Engineer: The target is RNA polymerase sigma-70 factor, or a portion of it: MQAHPLTFNTIYKQYYKRAIAFVKSYIHDDLATEDIVSEAMISVWKNIDLNRKEGITAYLLCVLKSRTLDYLRCRKRELQMKEDVEVWMNREVEYQTEALESCTTDGIFKQEILDIAKNTLETLPEKTRLVFEMSRNEALTHREIADKLGVSEKAVQYHITRALKALHKTLRNYLPIFLFLFGA

The starting design is a 68-residue minibinder: PSEAERRRRRRERLRLERRALQDMLNDAFAAVSGGRRAFTPEFVREMQRVTERLFDLIILILLDEADE

Computed backbone of the complex, before any changes:
């Protein structure tokens, strides 16, 4: 087995399917998706020395976002120039453009996600936030929390579910990014 | 068991479950792509539940990492 030249081929196999899935989260054109991913992988290859360790995933995500946005913006202009395009097609492209534009993929994206999460938790009712933090920080089981607070295990599960639902709502546009980053 | 040890074991369980769900999601899509499994409404609902749980685990893991 070759150690040096097989590194890119291994990286390509590792990331290709994840990259396709990421772009398909925004674009429903299979040929455009394949073009975007292929160009992004070539960009990784050209810059492999800059990204040879922990940086490849973050770099590839940045390139994928940029090229996907370029496609969406171009598609938006094309649809705006045409007279007989259905309204929902324009709204779908606009929605996906805004969803992707709202997400940071630069080196600070984890901090932004964490800030959103902490903000969300601060908006919860006090009991809900307390139960969620006891589960997370103290690693207590639902039964242990219920015993400490004098409530049922069902009430504990309700509070945990409520906290998670709030987090899903405020972070929903980041879901494709999460799946790409943690899809190893 | 100390509180720190309980947190370490919880983190490890979360990471193992996240990996297991990610592997299951990847295997399920491979089976559909290869024709071994049909793309049905039941498949879609199953994948939605897996994706929601995976999202929960990623959020919890990320929050735990920030506290350290």
């Amino acid at each position: 087995m070759q150690a040096h030249p097989l590194t890119f081929n291994t990286i390509y196999k590792q990331y290709y399917k994840r990259a396709i899935a990421f772009v398909k989260s925004y674009i429903h054109d299979d040929l455009a998706t394949e073009d975007i991913v292929s160009e992004a992988m070539i960009s990784v290859w050209k810059n492999i020395d800059l990204n040879r360790k922990e940086g490849i995933t973050a770099y590839l995500l940045c390139v994928l976002k940029s090229r996907t946005l370029d496609y969406l913006r171009c598609r938006k202009r094309e649809l705006q120039m045409k007279e007989d395009v259905e309204v929902w097609m324009n709204r779908e492209v606009e929605y996906q453009t805004e969803a992707l534009e709202s997400c940071t993929t630069d080196g600070i994206f984890k901090q932004e996600i964490l800030d959103i999460a902490k903000n969300t938790l601060e908006t919860l009712p006090e009991k809900t936030r307390l139960v969620f933090e006891m589960s997370r920080n103290e690693a207590l089981t639902h039964r242990e929390i219920a015993d400490k607070l004098g409530v049922s295990e069902k009430a504990v599960q309700y509070h945990i579910t409520r906290a998670l639902k709030a987090l899903h709502k405020t972070l929903r546009n980041y879901l494709p990014i999460f799946l790409f980053l943690f899809g190893a | 068991p100390s509180e720190a040890e309980r947190r370490r074991r919880r983190r490890e369980r979360l990471r193992l479950e996240r990996r297991a769900l990610q592997d299951m999601l990847n295997d399920a899509f491979a089976a559909v792509s290869g024709g071994r499994r049909a793309f049905t409404p039941e498949f879609v609902r199953e994948m939605q539940r897996v994706t929601e749980r995976l999202f929960d685990l990623i959020i919890l893991i990320l929050l735990d990492e920030a506290d350290e």

How does it sit?

Analyst: Every structure and binding outcome here is a computed prediction, not a measurement. Residues numbered above 100 are the target's, and the others are the binder's unless I say otherwise. The binder has two helices. Helix 1 brings arginines to a polar stretch of the target, from S135 to E144. Helix 2 lays F55, I58, I59 and L62 against a hydrophobic surface that includes I113, L171 and F178. Nearby, D56 hydrogen-bonds to H168, while D64 and D67 form salt bridges with R136.

Engineer: What happens with D56->T, I59->K and D67->L?

Analyst: I59 rests on L167 and L171, and the aspartates hold H168 and R136. Predicted binding is greatly reduced, with no reliable placement of the binder. Burying lysine's charge among leucines is a plausible cause, though losing the aspartates may also matter.

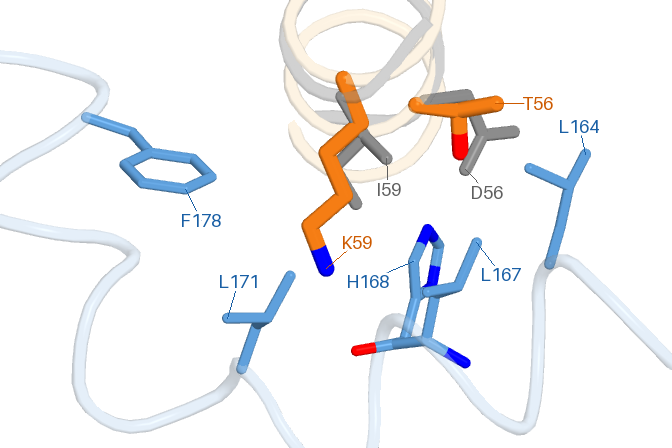
I59->K and D56->T laid onto the earlier pose near target L167, H168 and L171, with old side chains gray, new ones orange and target residues blue. These views use one predicted model apiece and draw its polar contacts as dashes; the text counts only contacts that most of the models share.

Engineer: And D56->I, L63->F and D64->S?

Analyst: D56 meets L164 and H168, L63 touches F132 and R136, and D64 pairs with R136. Predicted affinity is lower than at the start, and the pose is uncertain. Removing acids from their polar partners could explain that, as could crowding by phenylalanine.

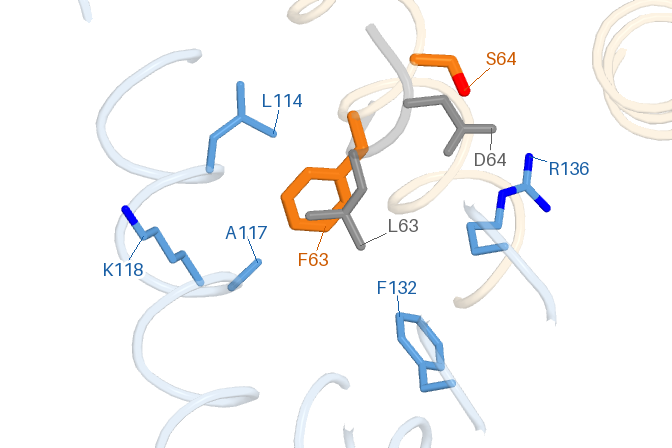
L63->F and D64->S near target L114, F132 and R136.

Engineer: What about E3->R, E52->D and I58->Y?

Analyst: E3 lies against E138, E52 grazes H168, and I58 contacts F178 and F182. This variant is predicted to bind more tightly and becomes the running best. R3 forms a salt bridge with E138 and a hydrogen bond to the N137 backbone, while R6 switches from E144 to E138. D52 and Y58 keep their predecessors' partners. Better charge pairing and aromatic packing may both help, but neither is tested alone.

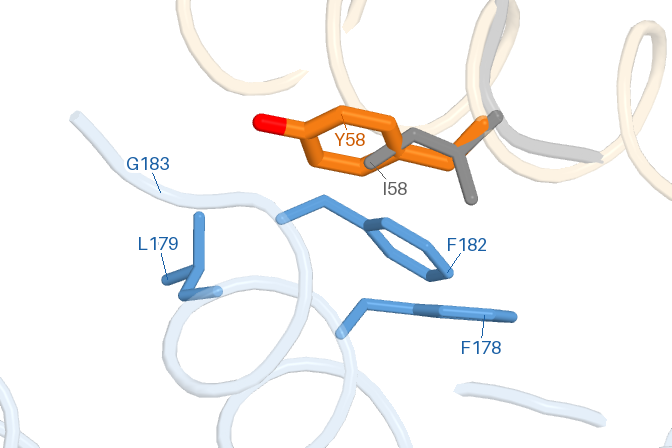
I58->Y beside target F178, L179 and F182.

Engineer: From there, what do D56->N, I59->Y and D67->I do?

Analyst: The old residues still engage H168, the L167 and L171 pair, and R136, respectively. The set is predicted to be strongly deleterious. No dependable pose emerges, so I can only suggest that tyrosine fits poorly between the leucines or that the acids are missed.

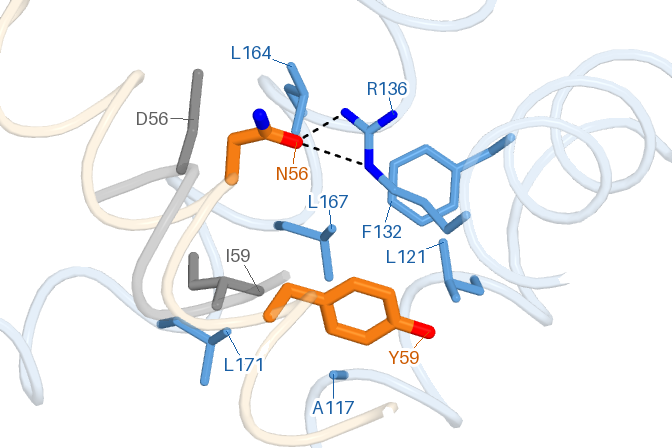
I59->Y and D56->N near target L164, L167 and L171.

Engineer: How do F55->M, D56->E and L63->E fare?

Analyst: F55 sits among H168, L171, R172, L175 and F178, with D56 on H168 and L63 on R136. Predicted affinity is much lower, and the binder's position is unresolved. Methionine lacks the ring's broad packing face, and glutamate at 63 probably brings charge too near hydrophobic surface.

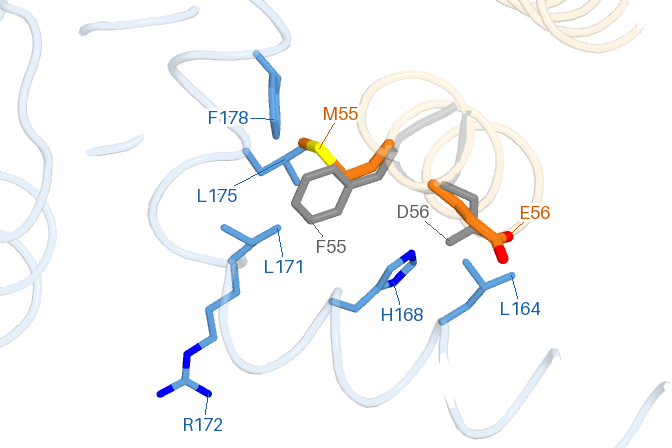
F55->M and D56->E laid onto the earlier pose near target H168, L171 and F178.

Engineer: What of R3->V, Y58->E and L63->I?

Analyst: R3 engages N137 and E138, Y58 lies on F178 and F182, and L63 touches R136. The variant is predicted to bind more weakly. In a shifted pose, V3 touches E138 without a salt bridge, E58 keeps only F178, and I63 meets F132. Losing a charge pair and setting an acid against aromatic rings are both likely costs.

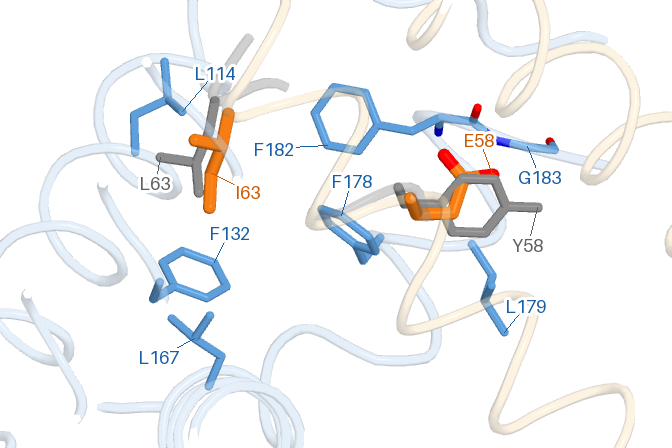
Y58->E and L63->I near target F132, F178 and F182.

Engineer: And N26->D, L62->F and L63->F?

Analyst: N26 brushes A184, L62 nestles among K110, I113, L114 and F178, and L63 touches R136. Predicted binding is sharply reduced, leaving no trustworthy pose. Adjacent rings may be too bulky for this part of helix 2 to seat.

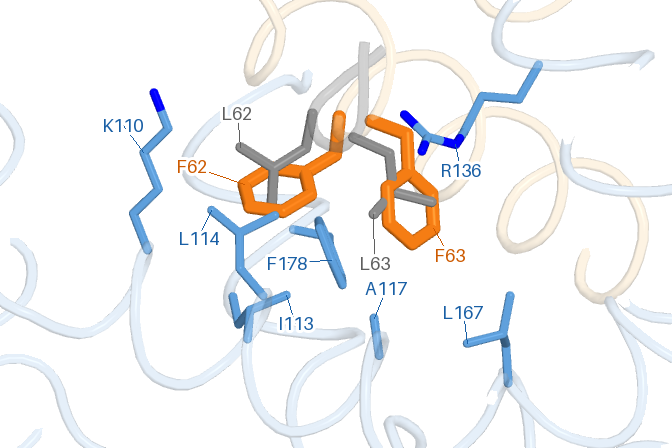
L62->F and L63->F near target I113, L114 and R136.

Engineer: What does R18->Y do alone?

Analyst: R18 has no lasting contact in the running best. Predicted binding is essentially unchanged, so the replacement is not kept. Y18 reaches F178, while D56 loses its packing against L164. An added contact need not bring a net gain.

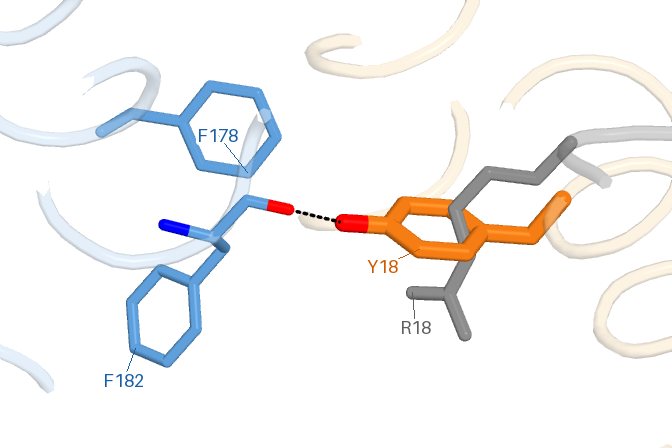
R18->Y near target F178 and F182.

Engineer: And D27->E?

Analyst: D27 has no regular partner on the target. The replacement is predicted to be neutral and is not carried forward. E27 finds no partner either, and keeping the same charge away from the interface presumably changes little.

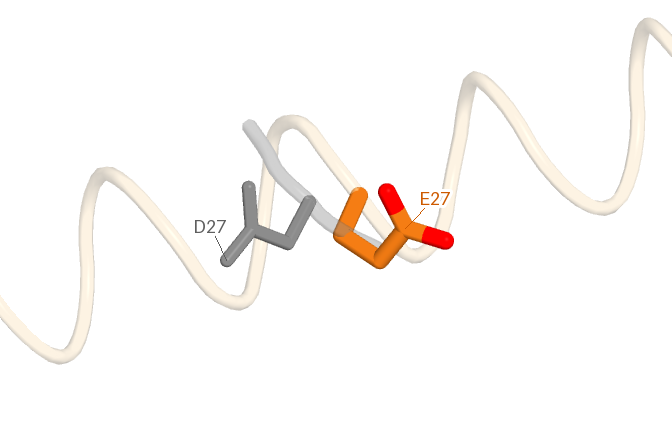
D27->E, with no target residue close enough to draw.

Engineer: What about L54->A?

Analyst: L54 touches L179 in the starting design but has no stable contact in the running best. Predicted binding is improved, and this variant takes over. A54 only skims F178, but the pose shifts: P1 reaches E144 and R9 bonds to the A139 backbone, while R3 gives up its bonds to N137 and E138. The smaller side chain may let the whole binder settle differently.

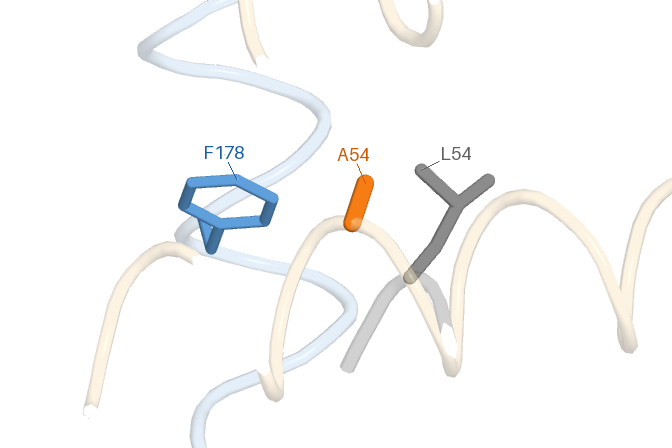
L54->A near target F178.

Engineer: How do L14->D, Q22->R and N26->R compare with that?

Analyst: None of these helix 1 residues holds the target consistently. Predicted affinity is higher, making this the running best. The new side chains make no firm contacts either, although R10 gains a hydrogen bond to the N137 backbone and D67 settles against N137. The contacts don't clearly explain the gain, which may be indirect.

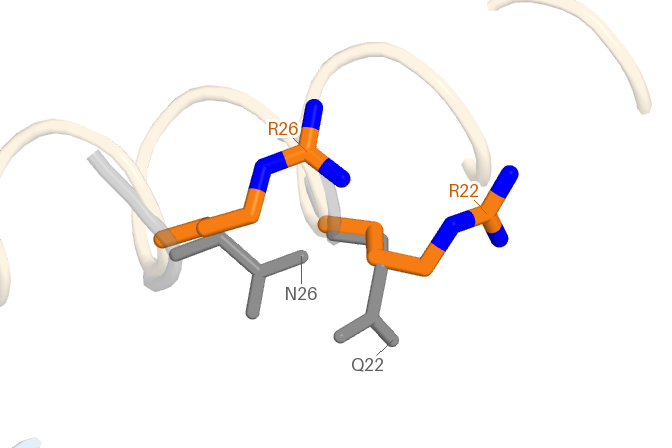
N26->R and Q22->R, with no target residue close enough to draw.

Engineer: What follows from R13->Y, D64->Q and D67->T?

Analyst: R13 bonds to the backbone of S135 and R136, D64 pairs with R136, and D67 bonds to N137. This variant is predicted to bind far more weakly and cannot be placed with confidence. The likely reason is that the replacements together dismantle the polar network around R136.

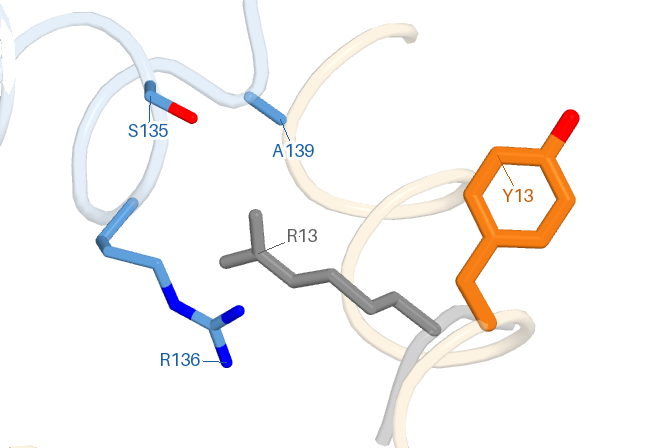
R13->Y laid onto the earlier pose near target S135, R136 and A139.

Engineer: And F29->W, L62->F and A66->L?

Analyst: F29 grazes A184, L62 contacts K110 and I113, and A66 faces L114. Predicted binding is greatly reduced. W29 reaches the target's A21, F62 adds F178 and F182, and L66 stays on L114. However, the pose moves and R6 loses its salt bridge to E138. The extra bulk may lever the binder out of a better arrangement.

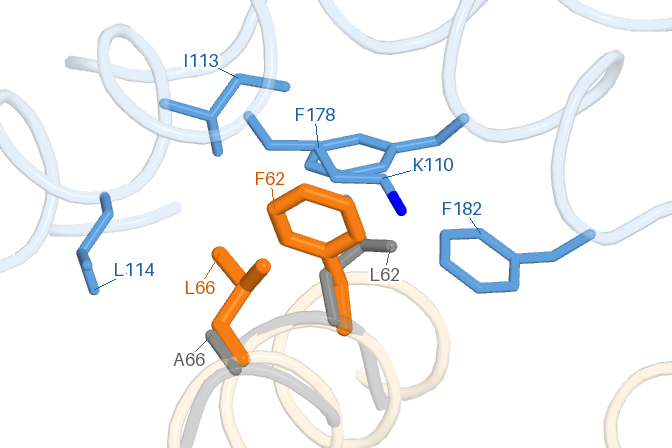
L62->F and A66->L near target I113, L114 and F178, with the old binder laid onto the new pose.

Engineer: What do R6->K, E65->K and A66->S give?

Analyst: R6 touches L140 and pairs with E138, E65 pairs with K110, and A66 rests on L114. The combination is predicted to be deleterious. K6 keeps E138 but not L140, S66 stays on L114, K65 has no partner, and D67 lets go of N137. Reversing the charge opposite K110 is one plausible contributor.

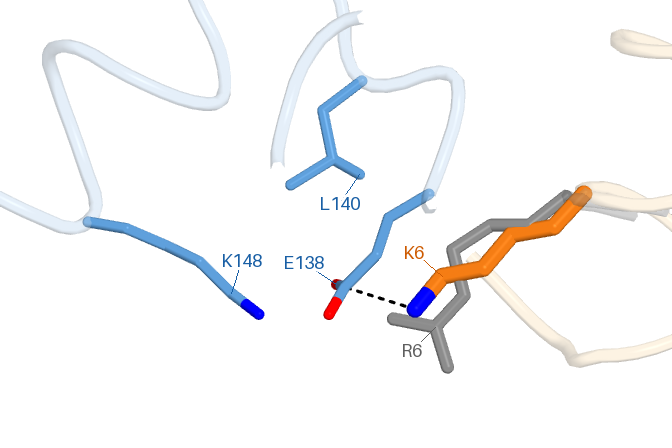
R6->K near target E138, L140 and K148.

Engineer: What about R9->E by itself?

Analyst: R9 bonds to the A139 backbone and forms a salt bridge with E144. Predicted affinity is far lower. E9 has no sustained contact, the pose shifts, and R6 loses E138. Glutamate cannot donate that hydrogen bond and should repel E144, so this single replacement suggests that R9 anchors helix 1.

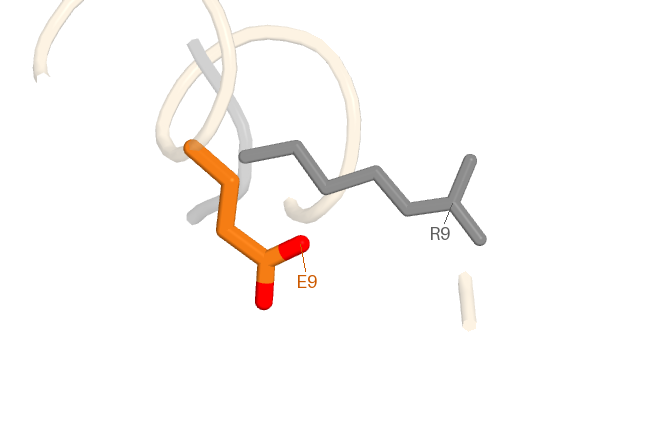
R9->E, with the old binder laid onto the new pose and no target residue close enough to draw.

Engineer: How about R18->Y, Y58->F and L62->M?

Analyst: R18 has no fixed partner, Y58 sits among F109, F178 and F182, and L62 meets K110 and I113. Predicted binding is reduced. The binder shifts, with Y18 on F178 and F182, F58 on K110, I113 and F178, and M62 on K110 and L114. Since R18->Y alone is predicted to be neutral in an earlier design, suspicion falls tentatively on the other two.

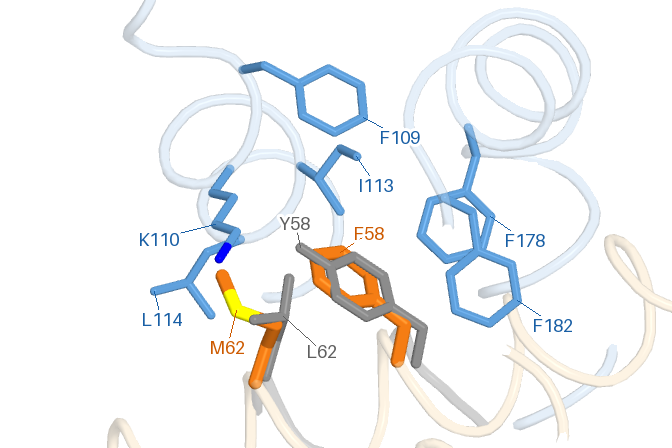
Y58->F and L62->M near target F109, K110, I113 and F178.

Engineer: And R6->K, T51->I and L62->W?

Analyst: R6 engages E138 and L140, T51 touches L179, and L62 lies against K110 and I113. The variant is predicted to bind much more weakly, with no credible pose. Tryptophan may be too large at 62, in line with the phenylalanine variants, though none changes that position alone.

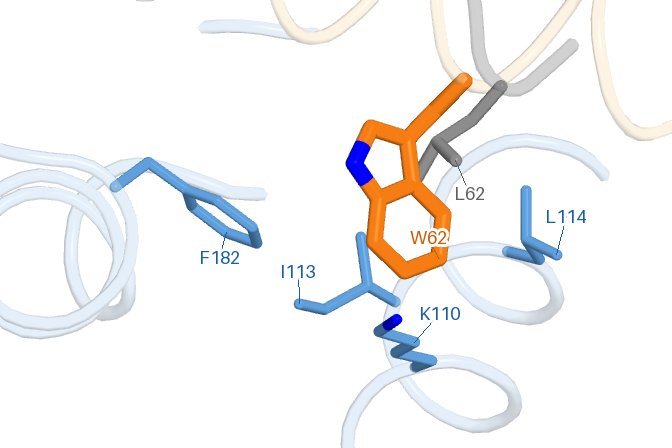
L62->W near target K110, I113, L114 and F182.

Engineer: Which design comes out best overall?

Analyst: The one carrying E3->R, L14->D, Q22->R, N26->R, E52->D, L54->A and I58->Y. Its predicted binding is greatly improved over the start, and its interface is modelled with confidence.

Its sequence is: PSRAERRRRRRERDRLERRALRDMLRDAFAAVSGGRRAFTPEFVREMQRVTDRAFDLYILILLDEADE

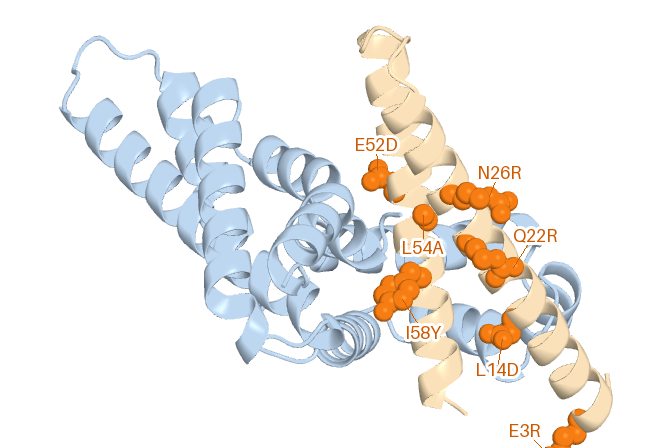
The final complex, with the target pale blue, the binder pale orange and side chains that differ from the start as orange spheres.

Engineer: So what does this target want from a binder?

Analyst: The predictions favor a closely fitted hydrophobic face on helix 2. That means aromatic F55 against L171, Y174, L175 and F178, and Y58 among F109, F178 and F182. Aliphatic I59, L60, L62 and L63 cover the surface around I113, F132 and L167, with small residues at 54 and 66.

Around that face, they favor acids: D56 for H168, D64 for R136, E65 for K110 and D67 for N137. On helix 1, they favor arginines at 6 and 9 for E138 and E144, arginines at 10 and 13 for the backbone from S135 to N137, and E17 for R136.

They argue against charges in the hydrophobic face, aromatic bulk at 59, 62 or 63, stripping away those acids, and an acid at 9. The evidence is most direct for alanine at 54 and arginine at 9, while the rest is inferred from modelled contacts and grouped replacements.